Substitutions in a minibinder against a lipocalin-like protein

The surface that this 69-residue minibinder covered, on a lipocalin-like domain-containing protein from the Telluria group, was made mostly of loops. A short run of serine, isoleucine and alanine residues lay near a strand tyrosine, with acidic and basic side chains elsewhere on the patch. All structures were computed, not measured, as was each verdict of tighter, weaker or unchanged binding.

Target sequence: MSFLKSAVRPKTLSRATVILMIASASQAGWADVSNNSNELVGTWTLTKVLDSSSIASIDDTEAADLVGKALVIAPDKITVAGESCRKRPTFTRHYEDAARYIRETAHAPVDRLGIPTTVEAVELSCTEALIKGYNKIVVYWKGFFFDAVKNE

Starting binder sequence: SFLRRLTSFVREGGVPNESERALEIIERLAERGEEEPYLEFEELFEEDPKEAYKKVVDYIREEGVSDEQ

The two are predicted to dock like this:
Amino acid sequence: MSFLKSAVRPKTLSRATVILMIASASQAGWADVSNNSNELVGTWTLTKVLDSSSIASIDDTEAADLVGKALVIAPDKITVAGESCRKRPTFTRHYEDAARYIRETAHAPVDRLGIPTTVEAVELSCTEALIKGYNKIVVYWKGFFFDAVKNE
Amino acid sequence: SFLRRLTSFVREGGVPNESERALEIIERLAERGEEEPYLEFEELFEEDPKEAYKKVVDYIREEGVSDEQ
């Protein structure tokens, strides 16, 4: 049998909207090879404090208070816990040796971050995303590393 | 010097749990006279010195400023 039998679709207006959204997602333009923004675009939740850098502007208590807050990644704007980044995200992607990269950019050890040995980093302006898995990233914000999970 | 006033405020207890690494970087910037990018925060310092400190530290981290000689 087909789907939910909720064929009680209300008349039709919603279908046009759904079609447009599907087309937008599947017809998202030929994304620049250097900018794969469509898979990061969306709302994420900061789920855990992983570690800090030696150049943090917040302390452990402030970082803990960010758990549960939203990271909103839009094509033209990044918002973390309600604070908007001043610069537009570039979504520039590059692959790095994780231990070297975190040591050099954050003066921190890599071992608490749970990222791959070779990690993809994505520039988001006032924060950066380290790709950890499907819909899971590590976010570097104000000198702290957070796990983040994409909301559905 | 703005950066010296900033570090003095922080070291006198104006920012609890401050980052010693960030302070070392700010102090070296002041010693080298490299204050130009930070002067935009001087007016904020007069109104809210803790926030000005945080802005300076965020700038250092985001721009990748190094204290290497």

In the starting model, binder S19 and R21 met the target loop at S54 and I55. The binder's fourth helix supplied the other contacts, through K54, V57, D58, R61, E62 and E63. Each design below made one substitution in the best design so far and was compared with it.

1. P16→K changed a binder loop proline that had no stable contact with the target. The design was predicted to bind more tightly, and K16 was carried forward. The lysine found no lasting partner either, so the contacts did not explain the gain.

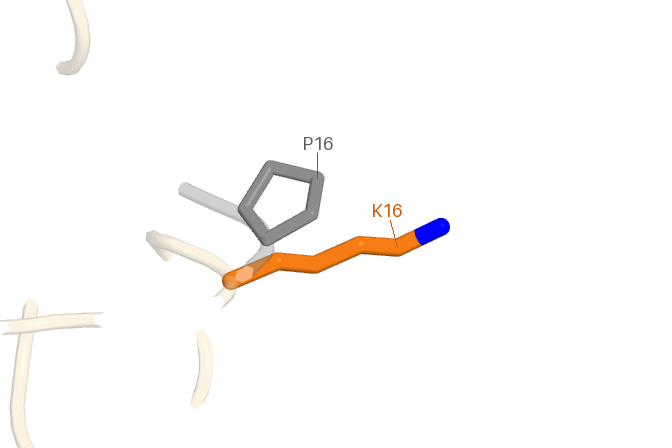
P16→K, with the old side chain gray and the new one orange; target residues, blue in close-ups, were too distant to draw. Dashes in these pictures mark polar contacts in a single prediction; only those that persist from model to model count as bonds in the text.

2. K54→N replaced a fourth-helix lysine that formed a salt bridge with target E62. Binding was predicted to be weaker, and the lysine stayed. The binder shifted, with the asparagine resting on target S57, while binder N17 gained a hydrogen bond to target D59 and binder R21 left target S54. The new contacts apparently could not replace the charge pair.

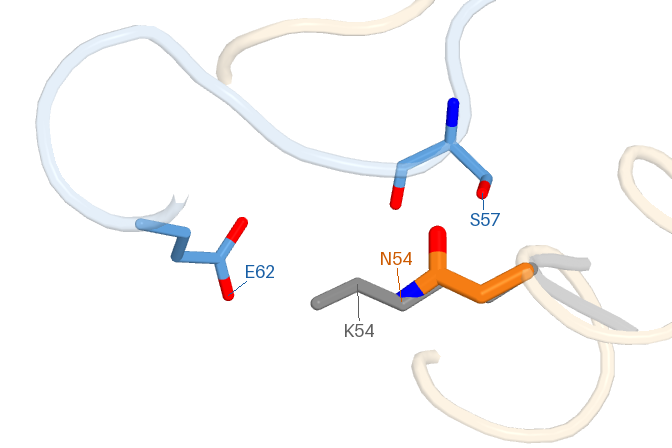
K54→N, with target S57 and E62.

3. R21→F altered a second-helix arginine that lay against target S54 and I55. This design was predicted to bind far more weakly and was dropped. Phenylalanine kept both contacts and reached target H107, while binder R61 lost target G143. A rigid ring may have suited this partly polar spot less than a flexible, charged chain.

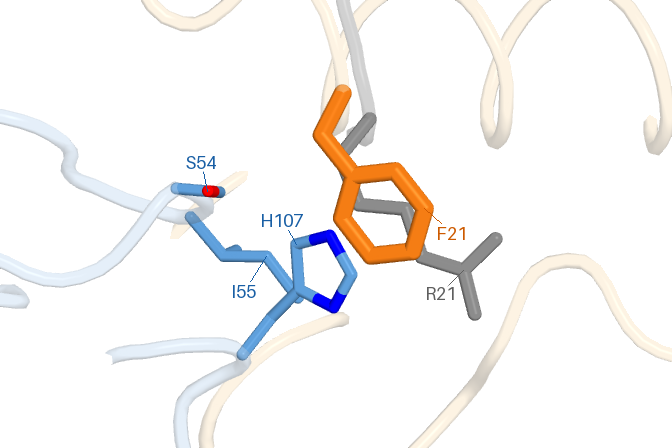
R21→F, with target S54, I55 and H107.

4. R61→K exchanged a fourth-helix arginine that hydrogen-bonded to the backbone of target I55 and pressed against target I55, Y140, K142 and G143. The design was predicted to bind much more weakly and was set aside. It could not be placed reliably on the target. Lysine preserved the positive charge, so charge alone seemed insufficient here.

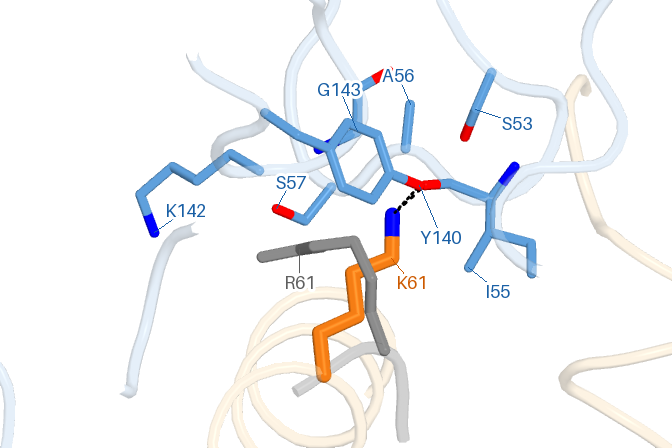
R61→K, with target residues including I55, Y140, K142 and G143.

5. R61→I replaced the same arginine, with its backbone hydrogen bond and its contacts around target I55 and Y140. Predicted to bind more tightly, this became the best design so far. Isoleucine gave up the hydrogen bond and nestled against target I55, A56, Y140 and K142. A compact, branched hydrocarbon probably fitted these largely nonpolar surfaces better than a long, charged chain.

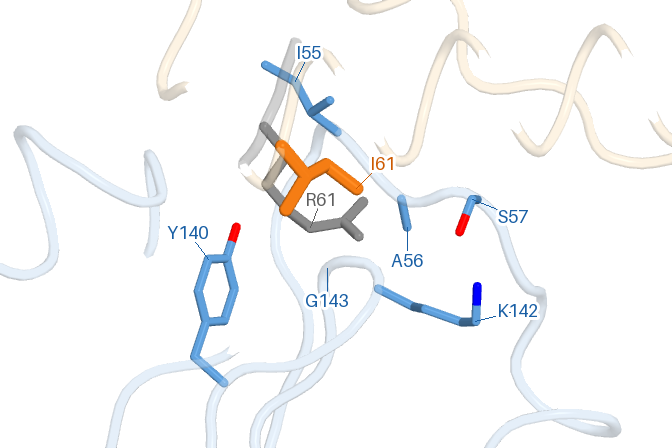
R61→I, with target residues including I55, A56, Y140 and K142.

6. K54→Y returned to the binder lysine paired with target E62. The design was predicted to bind far more weakly and was not kept. Tyrosine only grazed target S57, and a salt bridge between binder E40 and target R86 also disappeared. As with asparagine, removing the positive charge opposite target E62 was a likely cost.

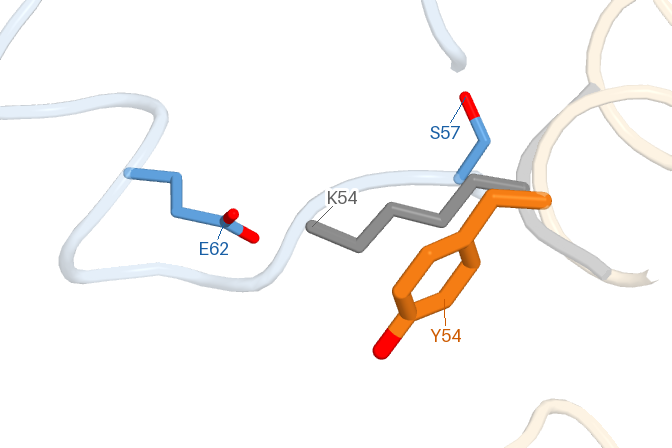
K54→Y, with target S57 and E62.

7. N17→V changed a binder loop asparagine that lightly brushed target D59. The prediction was for weaker binding, so N17 remained. Valine made no persistent contact, although binder S19 now leaned on target I55. A polar side chain may have been more comfortable near the aspartate, but so faint a contact was thin evidence.

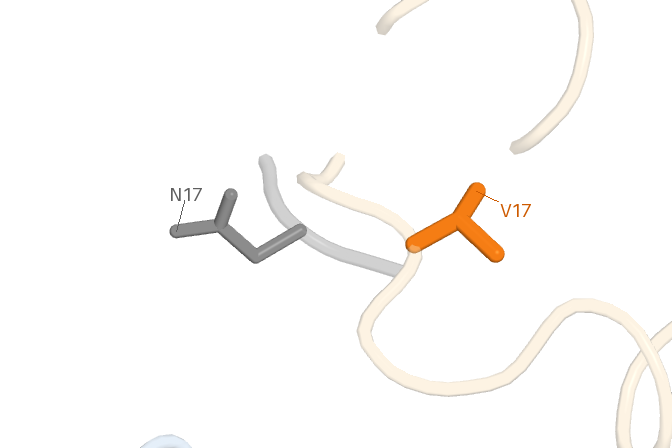
N17→V, with the old binder laid onto the new pose and no target residue near enough to draw.

8. I61→Y replaced the binder isoleucine seated against target I55, A56, Y140 and K142. This design was predicted to bind much more weakly, and isoleucine was retained. No dependable bound arrangement emerged. The broad, rigid ring was perhaps unable to fit a site that had accepted both a flexible arginine and a compact isoleucine.

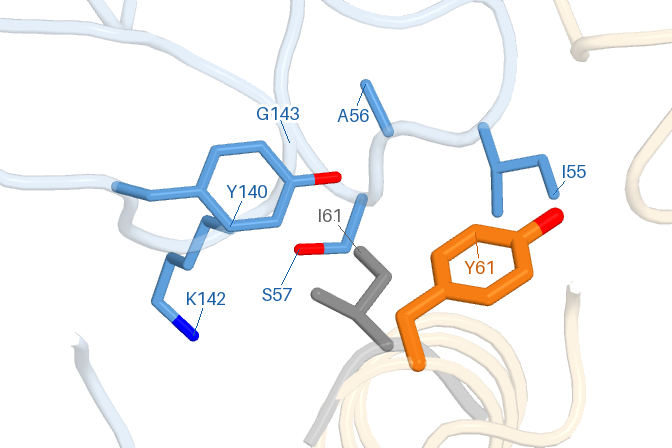
I61→Y laid onto the earlier design's pose, with target residues including I55, A56, Y140 and K142.

9. D58→N altered a fourth-helix aspartate that hydrogen-bonded to target S57, formed a salt bridge with target K142 and lay near the similarly charged target E83. The design was predicted to bind more weakly and was discarded. Asparagine kept only the hydrogen bond. The attraction to K142 was probably worth more than any relief from repulsion by E83.

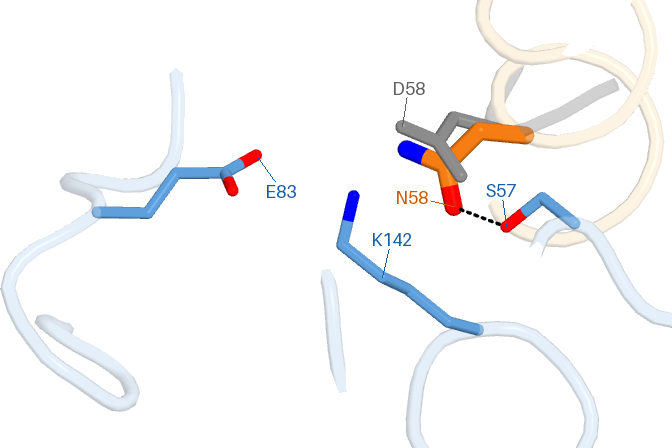
D58→N, with target S57, E83 and K142.

10. F41→L changed a third-helix phenylalanine that just reached target R86. Predicted binding was about the same, and the substitution was not adopted. Leucine had no regular partner. Target R86 traded its salt bridge with binder E40 for one with binder E62 and met binder Y59, while binder K54 settled against target S57. These changes may have balanced out.

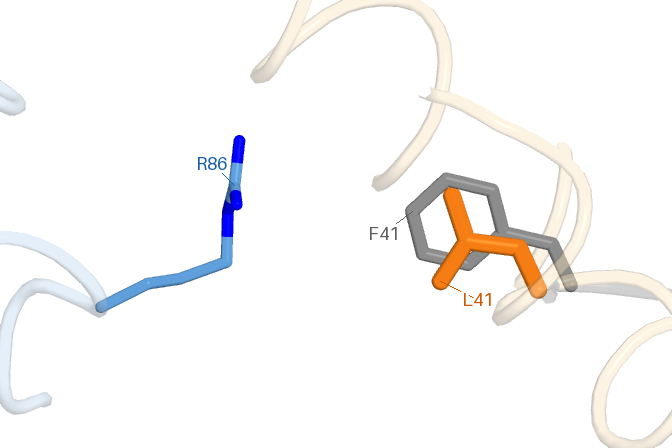
F41→L, with target R86.

11. S19→V replaced a binder loop serine that hydrogen-bonded to the backbone of target S54. The design was predicted to bind far more weakly, so serine stayed. Its position on the target was uncertain. Valine lacked the hydroxyl for that bond, and its branching may also have crowded the target backbone.

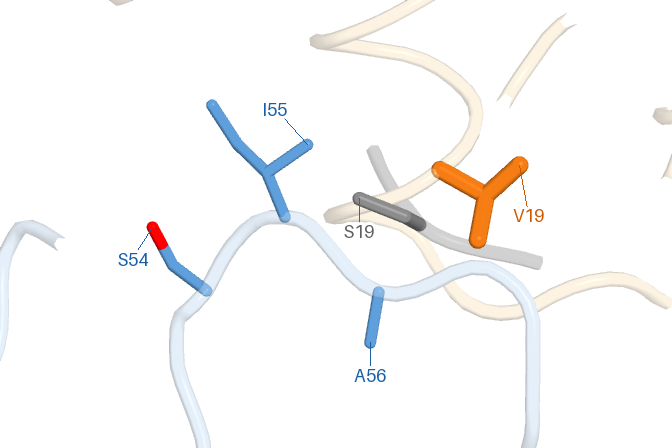
S19→V laid onto the earlier design's pose, with target S54, I55 and A56.

12. Y59→K exchanged a fourth-helix tyrosine in marginal contact with target R86. Predicted to bind more weakly, the design was left behind. The lysine put a positive charge near that arginine, the binder moved, and binder E63 lost its salt bridge with target K87. Repulsion from this basic stretch was a plausible cause.

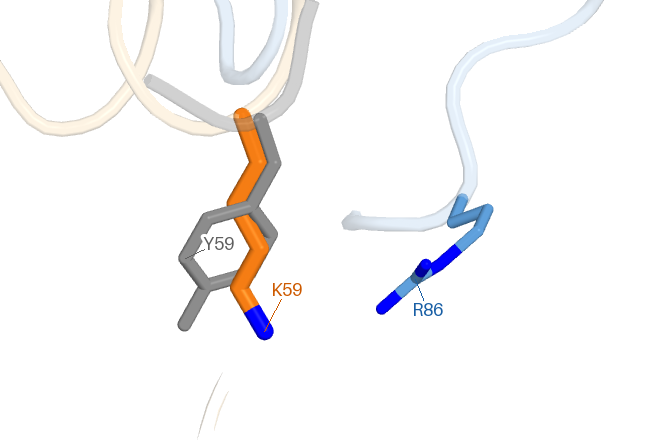
Y59→K, with target R86.

13. V57→Y changed a fourth-helix valine that rested on target S57. The design was predicted to bind much more weakly and was dropped. The model offered no trustworthy placement for it. Valine sat against the target loop, where there was probably too little room for a tyrosine ring.

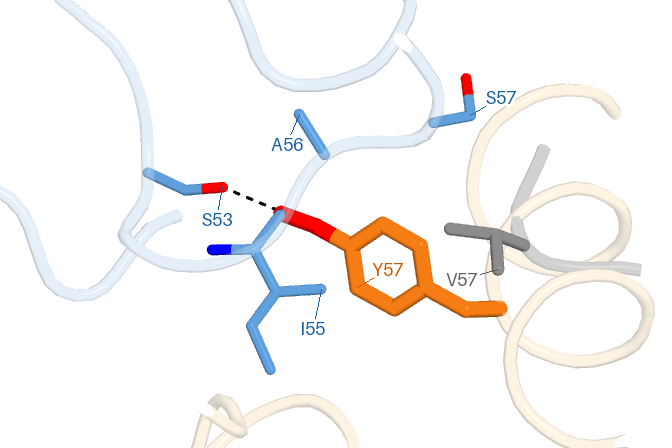
V57→Y, with target S53, I55, A56 and S57.

14. E62→F replaced the binder's fourth-helix glutamate that lay against target C126. Weaker binding was predicted, and the glutamate was kept. Phenylalanine spread across target K87, S125 and C126, so wider contact did not bring a gain. Losing a negative charge near target R86 and K87 may have outweighed the added packing.

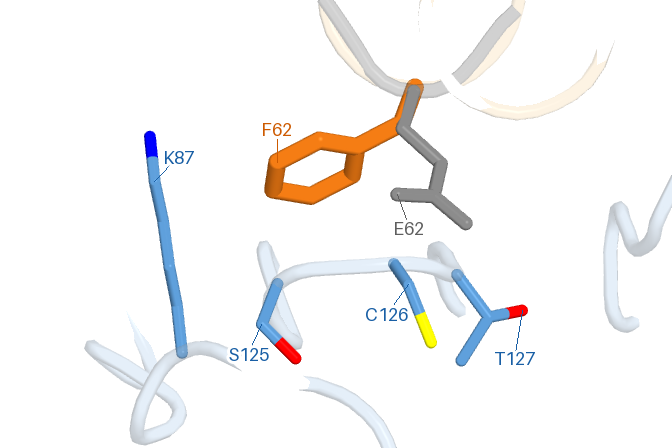
E62→F, with target K87, S125, C126 and T127.

15. D58→E lengthened the binder aspartate that engaged target S57 and K142 near target E83. This design was predicted to bind far more weakly and was not retained. Glutamate kept the hydrogen bond and salt bridge, stayed near E83 and added packing against S57 and K142. The contacts did not explain the loss, though the extra length may have strained the fit.

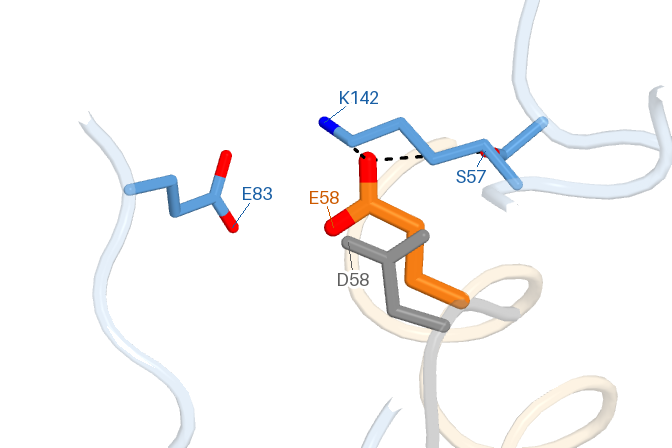
D58→E, with target S57, E83 and K142.

16. E18→Y changed a binder loop glutamate with no consistent target contact. The design was predicted to bind more tightly and became the best design so far. Tyrosine also lacked a stable partner, but binder I25 now lay against target I55. The benefit may have been indirect, through a change in how the loop and the following helix sat.

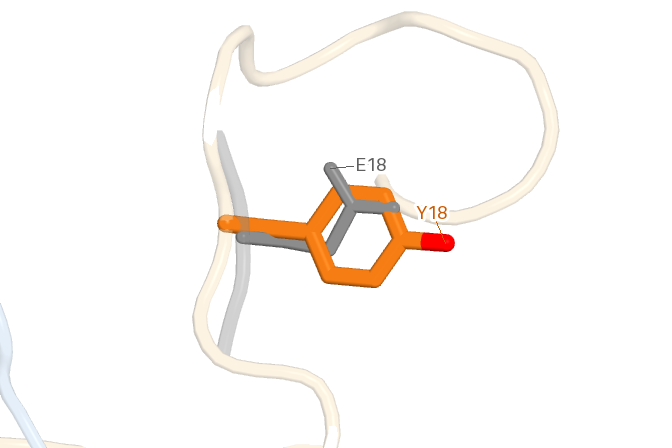
E18→Y, with no target residue near enough to draw.

17. D58→I replaced the binder aspartate that, still near target E83, hydrogen-bonded to target S57 and both touched and paired its charge with target K142. The design was predicted to bind much more weakly, and aspartate remained. No reliable complex was obtained. Isoleucine could supply neither polar interaction, and the substitutions at this position together suggested a need for both negative charge and short reach.

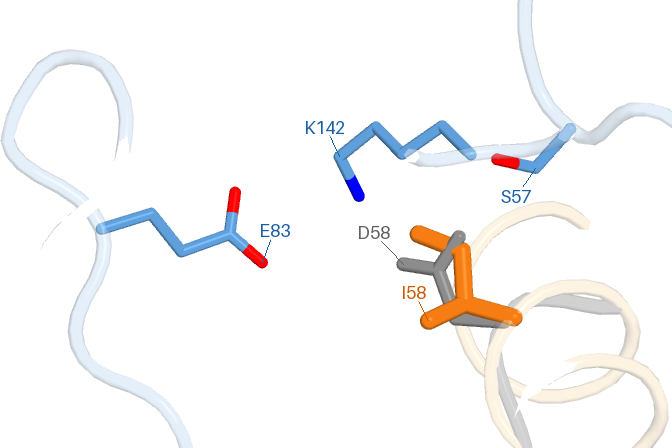
D58→I laid onto the earlier design's pose, with target S57, E83 and K142.

18. E68→P altered a glutamate in the binder's tail that skimmed target H107. Predicted binding was essentially unchanged, and the substitution was not carried forward. Proline made no lasting contact, while binder N17 gained a hydrogen bond to target D59. This tail position probably contributed little.

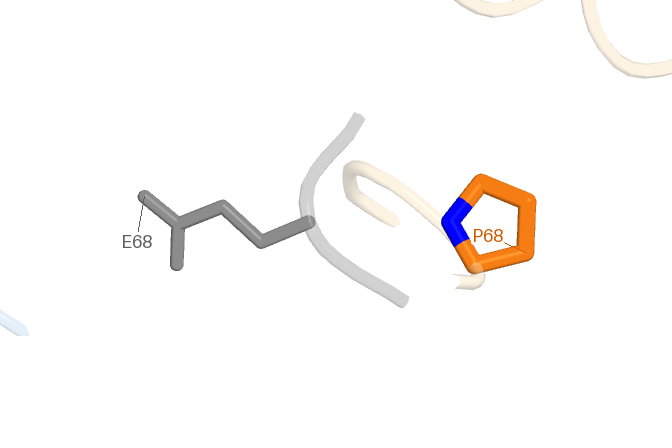
E68→P, with the old binder laid onto the new pose and no target residue near enough to draw.

The best design overall was design 16, which combined P16→K, E18→Y and R61→I. It was predicted to bind far more tightly than the starting binder, and its interface was modelled with confidence.

Final binder sequence: SFLRRLTSFVREGGVKNYSERALEIIERLAERGEEEPYLEFEELFEEDPKEAYKKVVDYIIEEGVSDEQ

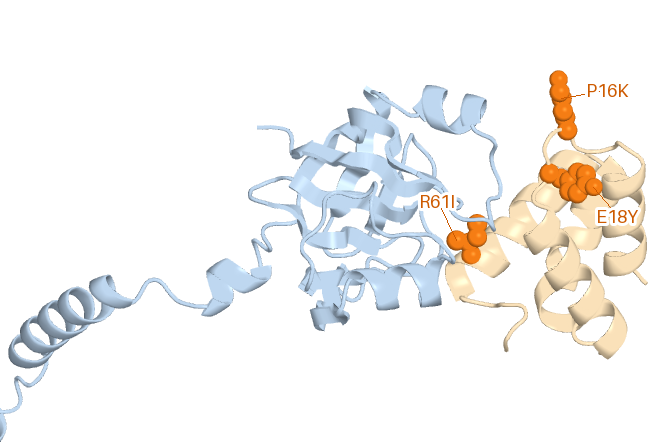
The final complex, with the target pale blue, the binder pale orange and the side chains that differed from the start as orange spheres.

The predictions favored a binder that fitted closely against the target loop from S54 to S57. On the binder, that meant a compact, hydrophobic isoleucine at 61, a small valine at 57, a serine at 19 to hydrogen-bond with the target backbone, and arginine at 21, with I25 adding contact with target I55. They also favored a short, acidic aspartate at binder 58 for target S57 and K142, and lysine at binder 54 for target E62. Binder E40, K55 and E63 formed further salt bridges with target R86, E83 and K87, respectively, although none was tested by substitution. Lysine at 16 and tyrosine at 18 were preferred in the binder loop without steady contacts of their own.

The predictions disfavored the aromatic rings tried at binder positions 21, 54, 57, 61 and 62, valine at 17 or 19, and a positive charge at 59 beside target R86. Even substitutions that preserved charge, D58→E and R61→K, were predicted to weaken binding greatly, which suggested that this surface required a matching side-chain length and shape as well as suitable chemistry.